Engineer: The target is an NAD(P)-dependent oxidoreductase from Dysosmobacter.

Target sequence: MGRQRQRKVCWYDRKVREGEYDHVGYLSGYPARRISTLSGGLLGFGRIAKNVARYMNAFGAKVYTFEPFLPESVFEEHHVIRAKTKDEIFETCDIIILNIPLMESSFHIIDADAISKIKDSVIIINMGRGPLVDETALIDGLKSGKIRAAALDVFEKEPLPANSPLMEMRNVILTTHVAFQTEESYEELQRKAVECAIQGARGEMPAGTVNRDTRK

Starting minibinder: PGLEEGLMELGYEVYEEYPNEKELLDEVGTKILEVEDEYPNDYPPNAEEIIEEVREEIEEIVEDYFRR

Predicted structure:
């Protein structure tokens, strides 16, 4: 019979894979923000980033983007604030989303220096290329709590090694880059990741708990 | 690789060389948006050819800009 397989994208997926139970409020163990307005930051403003901005606006977030080569009317049309530098995104935003190409100039754009500029308890979402993030610096930030949580679709080494610390971290959502077979499937994962990030930043329980997988 | 990623890379290349040339960057960005509108499918079979054609057009935009 033609049943669709559900893909698991959840803040608690890793804890379930380890054989532990955790309630839907895992992110609620971090300080919740009292204010209703969160700032989301987009590095890059292509079609994918435009969709993410639409989702963030719909969830009530204030959206900033760094995109230095598009006409000003584009940012007005999409209800986003144009940041003049990457540092403005780092210093302002509670959620940072990577959608820029991998180039020499963007290699490790999220490194230890960038993380030192980022606000405490930032959520990072990488939907670009793995080497945009210095993975060691990311792991250190996640362990220290400087980075509250991460949603990662890509990695510096793919497939992600079984011994990577990212496999064990409760504040990391892992998805597979190879899982995107249609534009609709990819957009749905983007929407879900944004939704989870905003709910987590507000201290709300993420919508939808995926079924537990048995570990083998 | 997706068409959009390749086109955005071209825009960043111009920005890295000419970060203060606002009118140039607006022209380059407008060209990129026009191509994206022409190709709503991000994975056309000739994506690399499209990206190279746009690279050549952007190079002409840059040359014309500095000739003014």
């Amino acid at each position: 019979m033609g049943r669709q397989r559900q893909r698991k994208v959840c803040w608690y997926d890793r804890k379930v894979r380890e054989g532990e139970y955790d309630h839907v409020g895992y992110l609620s163990g971090y300080p919740a923000r009292r204010i209703s307005t969160l700032s989301g930051g987009l590095l890059g403003f292509g079609r994918i980033a435009k969709n993410v901005a639409r989702y963030m606006n719909a969830f009530g977030a204030k959206v900033y983007t760094f995109e230095p080569f598009l006409p000003e009317s584009v940012f007005e049309e999409h209800h986003v604030i144009r940041a003049k530098t990457k540092d403005e995104i780092f210093e302002t935003c509670d959620i940072i989303i990577l959608n820029i190409p991998l180039m020499e100039s963007s290699f490790h754009i999220i490194d230890a220096d960038a993380i030192s500029k980022i606000k405490d308890s930032v959520i990072i979402i990488n939907m670009g290329r793995g080497p945009l993030v210095d993975e060691t610096a990311l792991i250190d930030g996640l362990k220290s709590g400087k980075i509250r949580a991460a949603a990662l679709d890509v990695f510096e080494k793919e497939p992600l090694p079984a011994n990577s610390p990212l496999m064990e971290m409760r504040n990391v959502i892992l998805t597979t880059h190879v899982a995107f077979q249609t534009e609709e499937s990819y957009e749905e994962l983007q929407r879900k990741a944004v939704e989870c990030a905003i709910q987590g930043a507000r201290g709300e329980m993420p919508a939808g708990t995926v079924n537990r997988d048995t570990r083998k | 690789p997706g068409l959009e990623e390749g086109l955005m890379e071209l825009g960043y290349e111009v920005y890295e060389e000419y970060p203060n040339e606002k009118e140039l960057l607006d022209e380059v960005g407008t060209k990129i948006l026009e191509v994206e509108d022409e190709y709503p499918n991000d994975y056309p079979p000739n994506a690399e050819e499209i990206i190279e054609e746009v690279r050549e057009e952007i190079e002409e935009i840059v040359e014309d800009y500095f000739r003014r």

Analyst: All structures and binding outcomes here come from computation, not measurement.

Engineer: What happens when the binder takes E13G and Y15K in helix 1, L33F in helix 2 and N41H in a loop?

Analyst: A large predicted loss. Binder Tyr15 had rested against target Pro68 and Leu33 against target Leu70, while Glu13 and Asn41 only grazed the target. The variant has no reliable placement, so the cause is unclear. The starting design remains the running best.

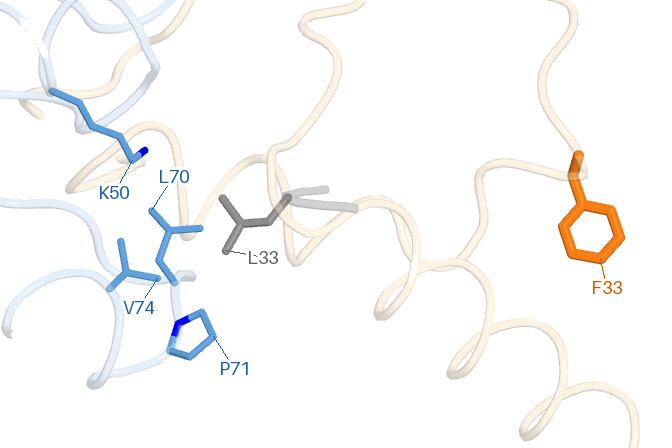
L33F near target Leu70 and Val74, with the variant laid onto the earlier pose; old side chains are gray, new ones orange and target residues blue. Each close-up shows one of several predicted models, with close polar atoms joined by dashes; the text goes by what most predictions agree on, which may be fewer bonds.

Engineer: How about E4M, G11A and E13F in helix 1, with E36Y in helix 2?

Analyst: These are predicted to be very damaging. Binder Glu4 and Glu36 both made hydrogen bonds with target Arg47. The binder now sits differently, with Met4 and Tyr36 against target Glu195, Ala11 brushing Ala58 and Phe13 finding no lasting partner. Disturbing both links to Arg47 may contribute to the move.

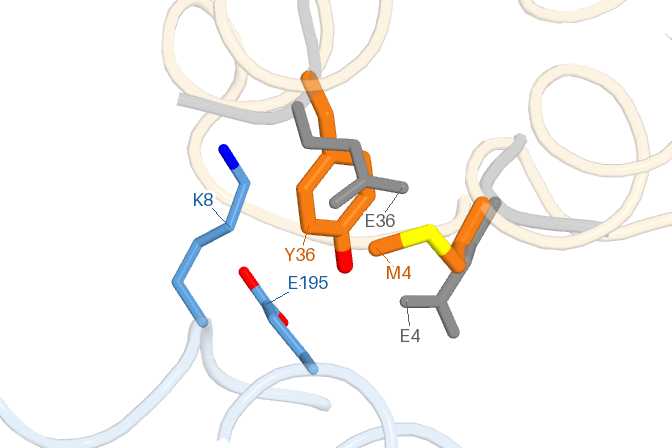
E4M and E36Y with target Lys8 and Glu195, the old binder laid onto the new pose.

Engineer: And G11M and E16Y in helix 1, with P1D and P40E in loops?

Analyst: The predicted loss is large, and the binder's position becomes uncertain. Its Glu16 had hydrogen-bonded to target Ser105, while the other replaced residues made only glancing contact. Methionine might crowd the space beside target Phe69 that Gly11 left open, but no mutation is isolated.

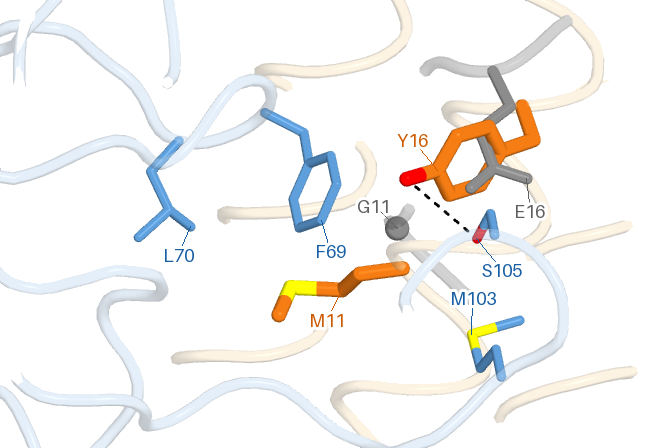
E16Y and G11M with target Phe69, Leu70, Met103 and Ser105.

Engineer: What does L33F do alongside the loop mutation D42P?

Analyst: The pair brings a large predicted loss. Binder residue 33 trades target Leu70 for Val74. Residue 42 gives up a salt bridge to target Arg47, which uncharged proline cannot make, and meets Glu183 instead. Binder Met8 also loses target Phe69, suggesting a disturbance beyond the mutated sites.

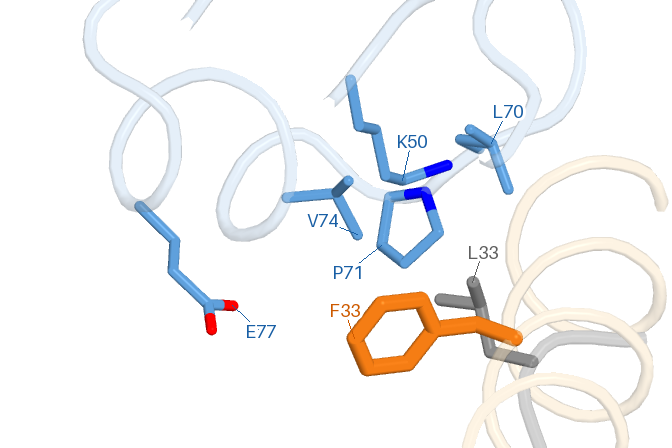
L33F with target Lys50, Leu70, Pro71, Val74 and Glu77.

Engineer: Next, E5D in helix 1, with L25F, G29A and E36D in helix 2?

Analyst: That step is predicted to be very damaging. The shorter binder Asp5 loses the salt bridge to target Arg129. Phe25 and Ala29 both touch target Phe69, but the backbone hydrogen bond from Gly29 to it disappears. Binder Met8 leaves target Gly46, Phe69 and Pro101 for Leu70. New contacts, including a salt bridge from Asp36 to target Arg47, apparently cannot compensate.

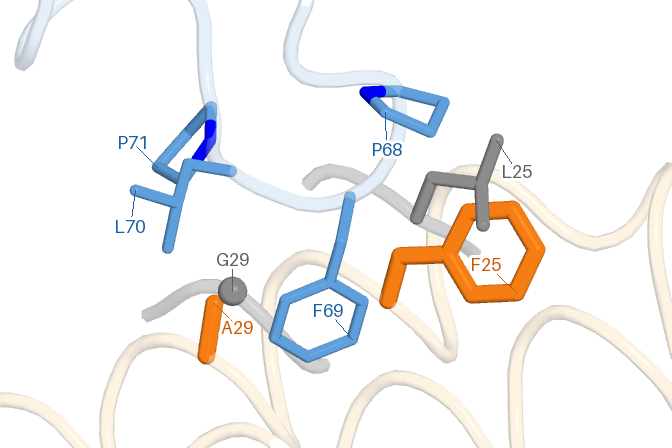
G29A and L25F with target Pro68, Phe69, Leu70 and Pro71.

Engineer: What about E9Q in helix 1 and L33E in helix 2?

Analyst: They are predicted to be tolerated, leaving the running best unchanged. Binder Gln9 keeps the contacts with target Pro101 and Met103, so a charge seems unnecessary there. Glu33 retains target Leu70, adds Val74 and forms a salt bridge with Lys50. Binder Met8 loses target Phe69, which may offset those additions.

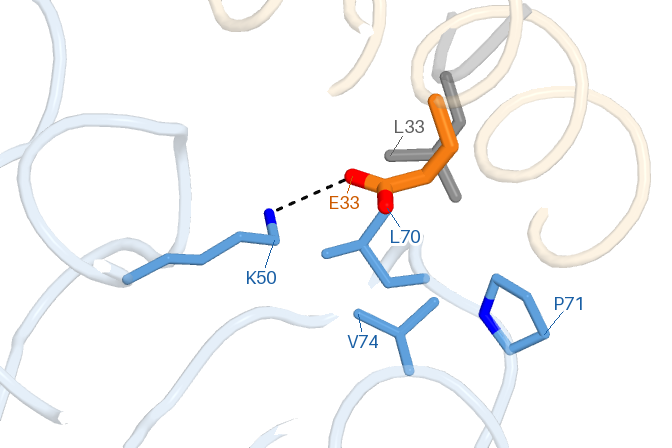
L33E with target Lys50, Leu70, Pro71 and Val74.

Engineer: Suppose the N-terminus takes P1A, and helix 1 takes E4K, M8F and Y12F?

Analyst: A large loss is predicted, with no dependable binding arrangement. Binder Tyr12 had hydrogen-bonded to target Glu67, and phenylalanine lacks the necessary hydroxyl. Lys4 puts a positive charge where Glu4 lay against target Arg47. Either could hurt, and the effect of replacing Met8 or Pro1 cannot be separated out.

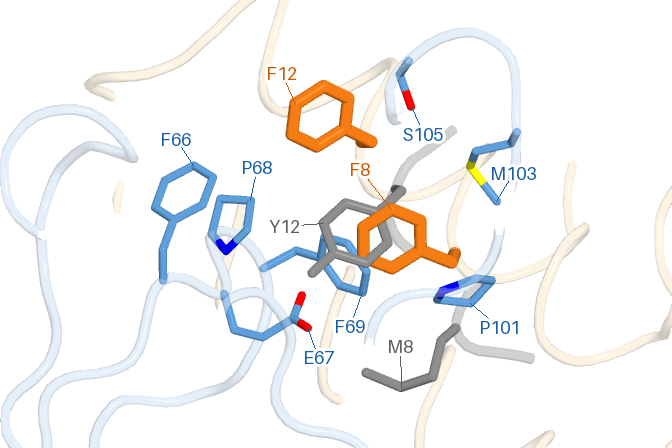
Y12F and M8F with target residues including Glu67, Phe69 and Pro101.

Engineer: How do E5G in helix 1 and L33I in helix 2 fare?

Analyst: They give a predicted loss. Binder Ile33 keeps target Leu70 and adds Val74, but Gly5 has no side chain to pair with target Arg129 and only skims Pro101. Binder Met8 loses Pro101 too. The missing salt bridge and glycine's tendency to loosen helices are plausible causes.

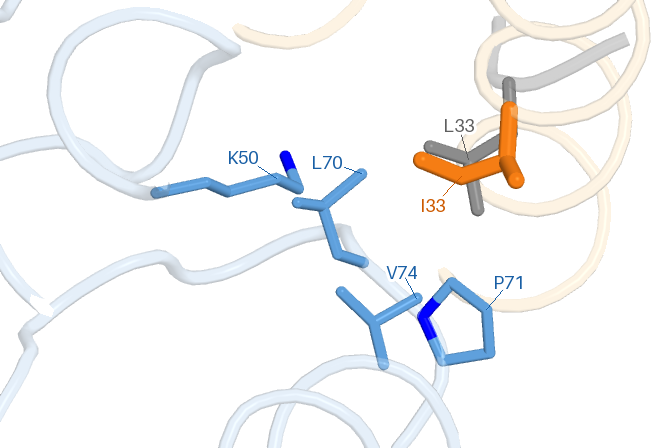
L33I with target Lys50, Leu70, Pro71 and Val74.

Engineer: And M8F with E9M, both in helix 1?

Analyst: This is a predicted gain, and the variant becomes the running best. Binder Met8 touched target Gly46, Phe69 and Pro101; Phe8 spreads across Phe45, Gly46, Glu67, Phe69 and Leu70. Met9 keeps target Pro101 and Met103, offering these nonpolar residues a nonpolar partner. Binder Glu36 also gains a salt bridge to target Arg47. The ring probably fills its site better, though the mutations share the credit.

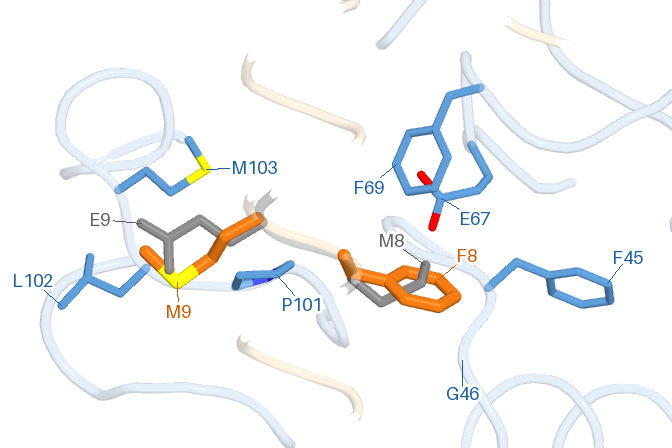
M8F and E9M with target residues including Phe45, Phe69, Pro101 and Met103.

Engineer: On that design, what do Y12L in helix 1 and E36Y in helix 2 do?

Analyst: The prediction is a large loss. Binder Leu12 keeps the nonpolar contacts of Tyr12 but loses target Glu67, hydrogen bond included. Tyr36 still hydrogen-bonds to target Arg47, without the salt bridge. Helix 2 also seems to slip, as Asp26 loses target Pro71 and Gly29 its backbone bond to Phe69.

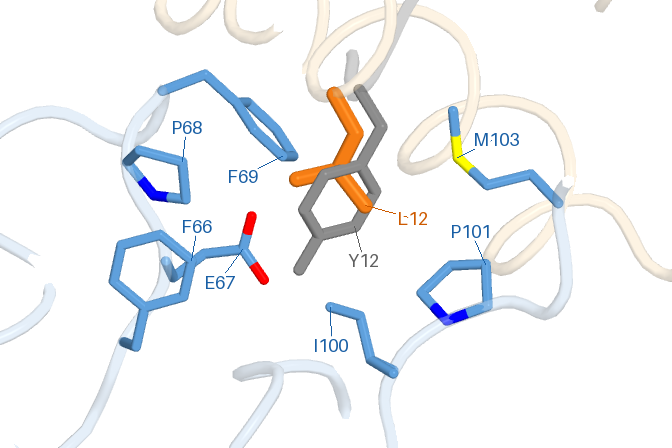
Y12L with target residues including Glu67, Pro68, Ile100 and Met103.

Engineer: What if helix 1 takes E5Q, M9Q, Y12D and E13K?

Analyst: Together they are predicted to be very damaging, and no trustworthy placement emerges. Binder Asp12 would bring a negative charge toward target Glu67 while removing the ring that lay against Pro68, Phe69 and Ile100. Neutral Gln5 cannot keep the salt bridge to target Arg129. These seem likelier causes than Gln9, tolerated earlier, or Lys13 at the interface's edge.

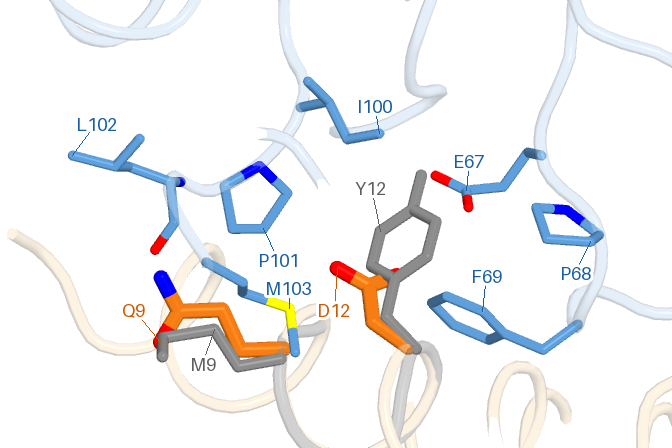
Y12D and M9Q near target Glu67, Pro101 and Met103, with the variant laid onto the earlier pose.

Engineer: How about V14A and E17K in helix 1, with D26E and E36L in helix 2?

Analyst: The set is predicted to be advantageous, and all of it enters the running best. The contacts do not explain why. Binder residues 14 and 17 have no persistent target partner before or after. Glu26 keeps target Pro71 but lies near the like-charged Glu72. Leu36 gives up target Arg47, and binder Tyr39 loses its backbone bond to that residue too.

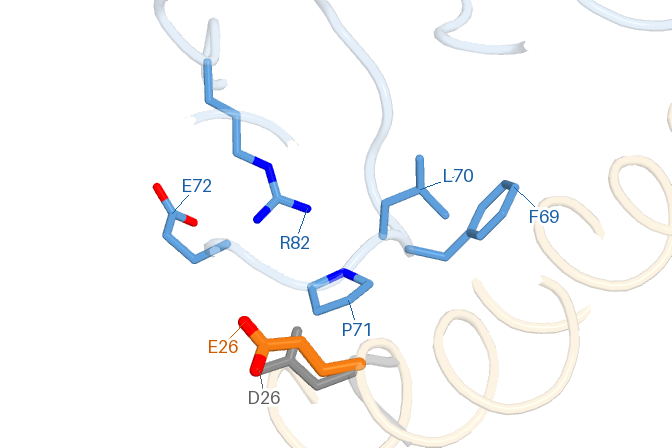
D26E with target residues including Pro71, Glu72 and Arg82.

Engineer: From there, Y15W in helix 1 and L36M in helix 2?

Analyst: The predicted effect is neutral, so neither is kept. Binder Trp15 lies against target Phe66 and Pro68, as Tyr15 does in the running best. Met36 and Tyr39 regain backbone hydrogen bonds to target Arg47 without evident benefit, suggesting those bonds matter little here.

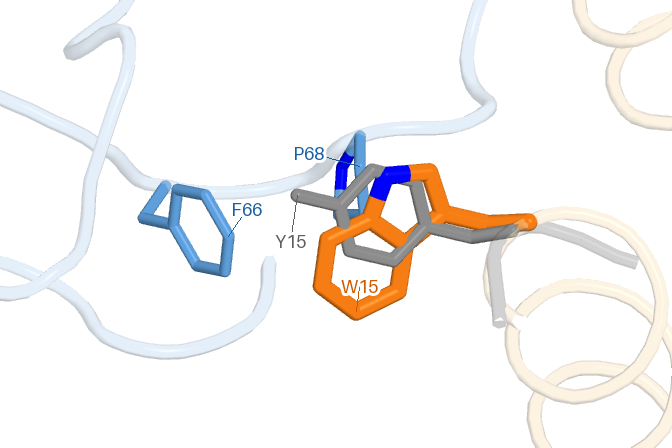
Y15W with target Phe66 and Pro68.

Engineer: What comes of F8Y in helix 1 and I32V in helix 2?

Analyst: These mutations are predicted to be tolerated, and the running best stands. Binder Tyr8 keeps most of the phenylalanine's contacts, losing target Leu70 but hydrogen-bonding to Lys50 and the Phe45 backbone. The smaller Val32 no longer reaches target Phe69 consistently. The effects may cancel, or may all be minor.

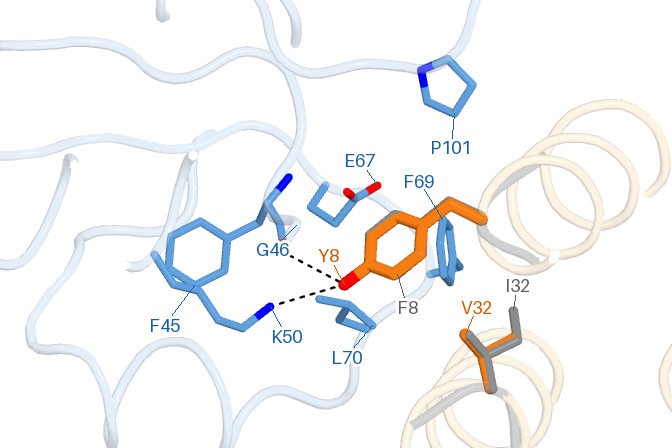
F8Y and I32V with target residues including Phe45, Lys50 and Phe69.

Engineer: And F8V with E13K, both in helix 1?

Analyst: That yields a predicted loss. Binder Val8 keeps target Phe69 and Pro101 but loses Phe45, Gly46, Glu67 and Leu70. Lys13 settles against target Met103, which Glu13 only grazed, while binder Leu33 loses target Pro71. Valine is probably too small for the space an aromatic ring fills.

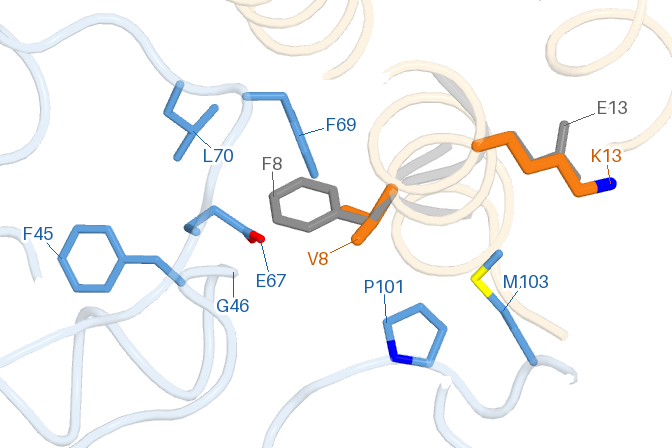
F8V and E13K with target residues including Phe45, Phe69, Pro101 and Met103.

Engineer: What about Y12W and E16G in helix 1, L25F in helix 2 and Y43W in a loop?

Analyst: They are predicted to be very damaging. Binder Trp12 still hydrogen-bonds to target Glu67 and reaches Phe66, Ser105 and Ile109, but loses Met103. Gly16 drops its hydrogen bond to target Ser105 and may weaken the helix. Phe25 adds target Pro68 to Phe69, and residue 43 stays out of contact. The new contacts do not rescue the combination.

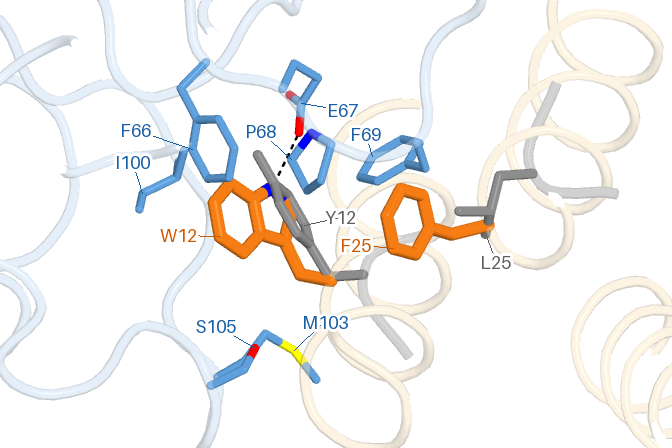
Y12W and L25F with target residues including Glu67, Pro68, Phe69 and Met103.

Engineer: Which design is best overall?

Analyst: The one carrying M8F, E9M, V14A, E17K, D26E and E36L. It shows a large predicted gain over the start, with a confidently modelled interface.

Final sequence: PGLEEGLFMLGYEAYEKYPNEKELLEEVGTKILEVLDEYPNDYPPNAEEIIEEVREEIEEIVEDYFRR

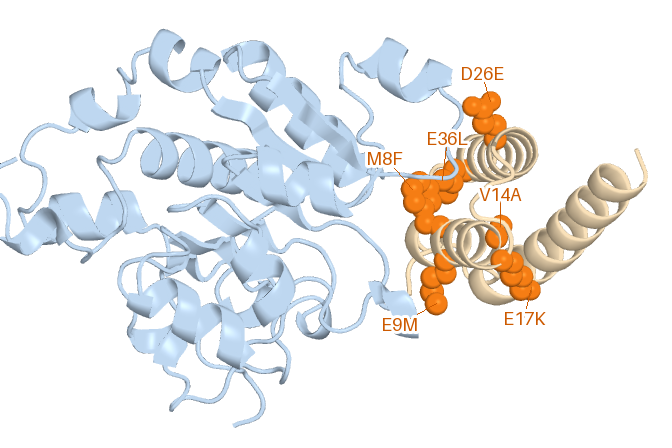
The final complex, with the target pale blue, the binder pale orange and side chains that differ from the start as orange spheres.

Engineer: What does this target want from a binder?

Analyst: The predictions favor a first helix that covers the target loops around Phe69 and Pro101. Binder position 8 suits an aromatic ring, phenylalanine or tyrosine. Position 12 favors tyrosine, combining nonpolar contact with a hydrogen bond to target Glu67. Methionine at 9 suits target Pro101 and Met103, and a large ring at 15 suits Phe66 and Pro68.

Around that core, the favored design keeps binder Glu4 against target Arg47, Glu5 paired with Arg129 and Glu16 bonded to Ser105. On helix 2, Leu25, Ile32 and Leu33 cover target Phe69, Leu70 and Pro71, although positions 32 and 33 allow some variation.

The predictions argue against shrinking position 8, replacing Tyr12 or Glu5, putting glycine into helix 1, or placing aromatic rings at 25, 33 or 36. Each came with other mutations, so these cautions are inferences.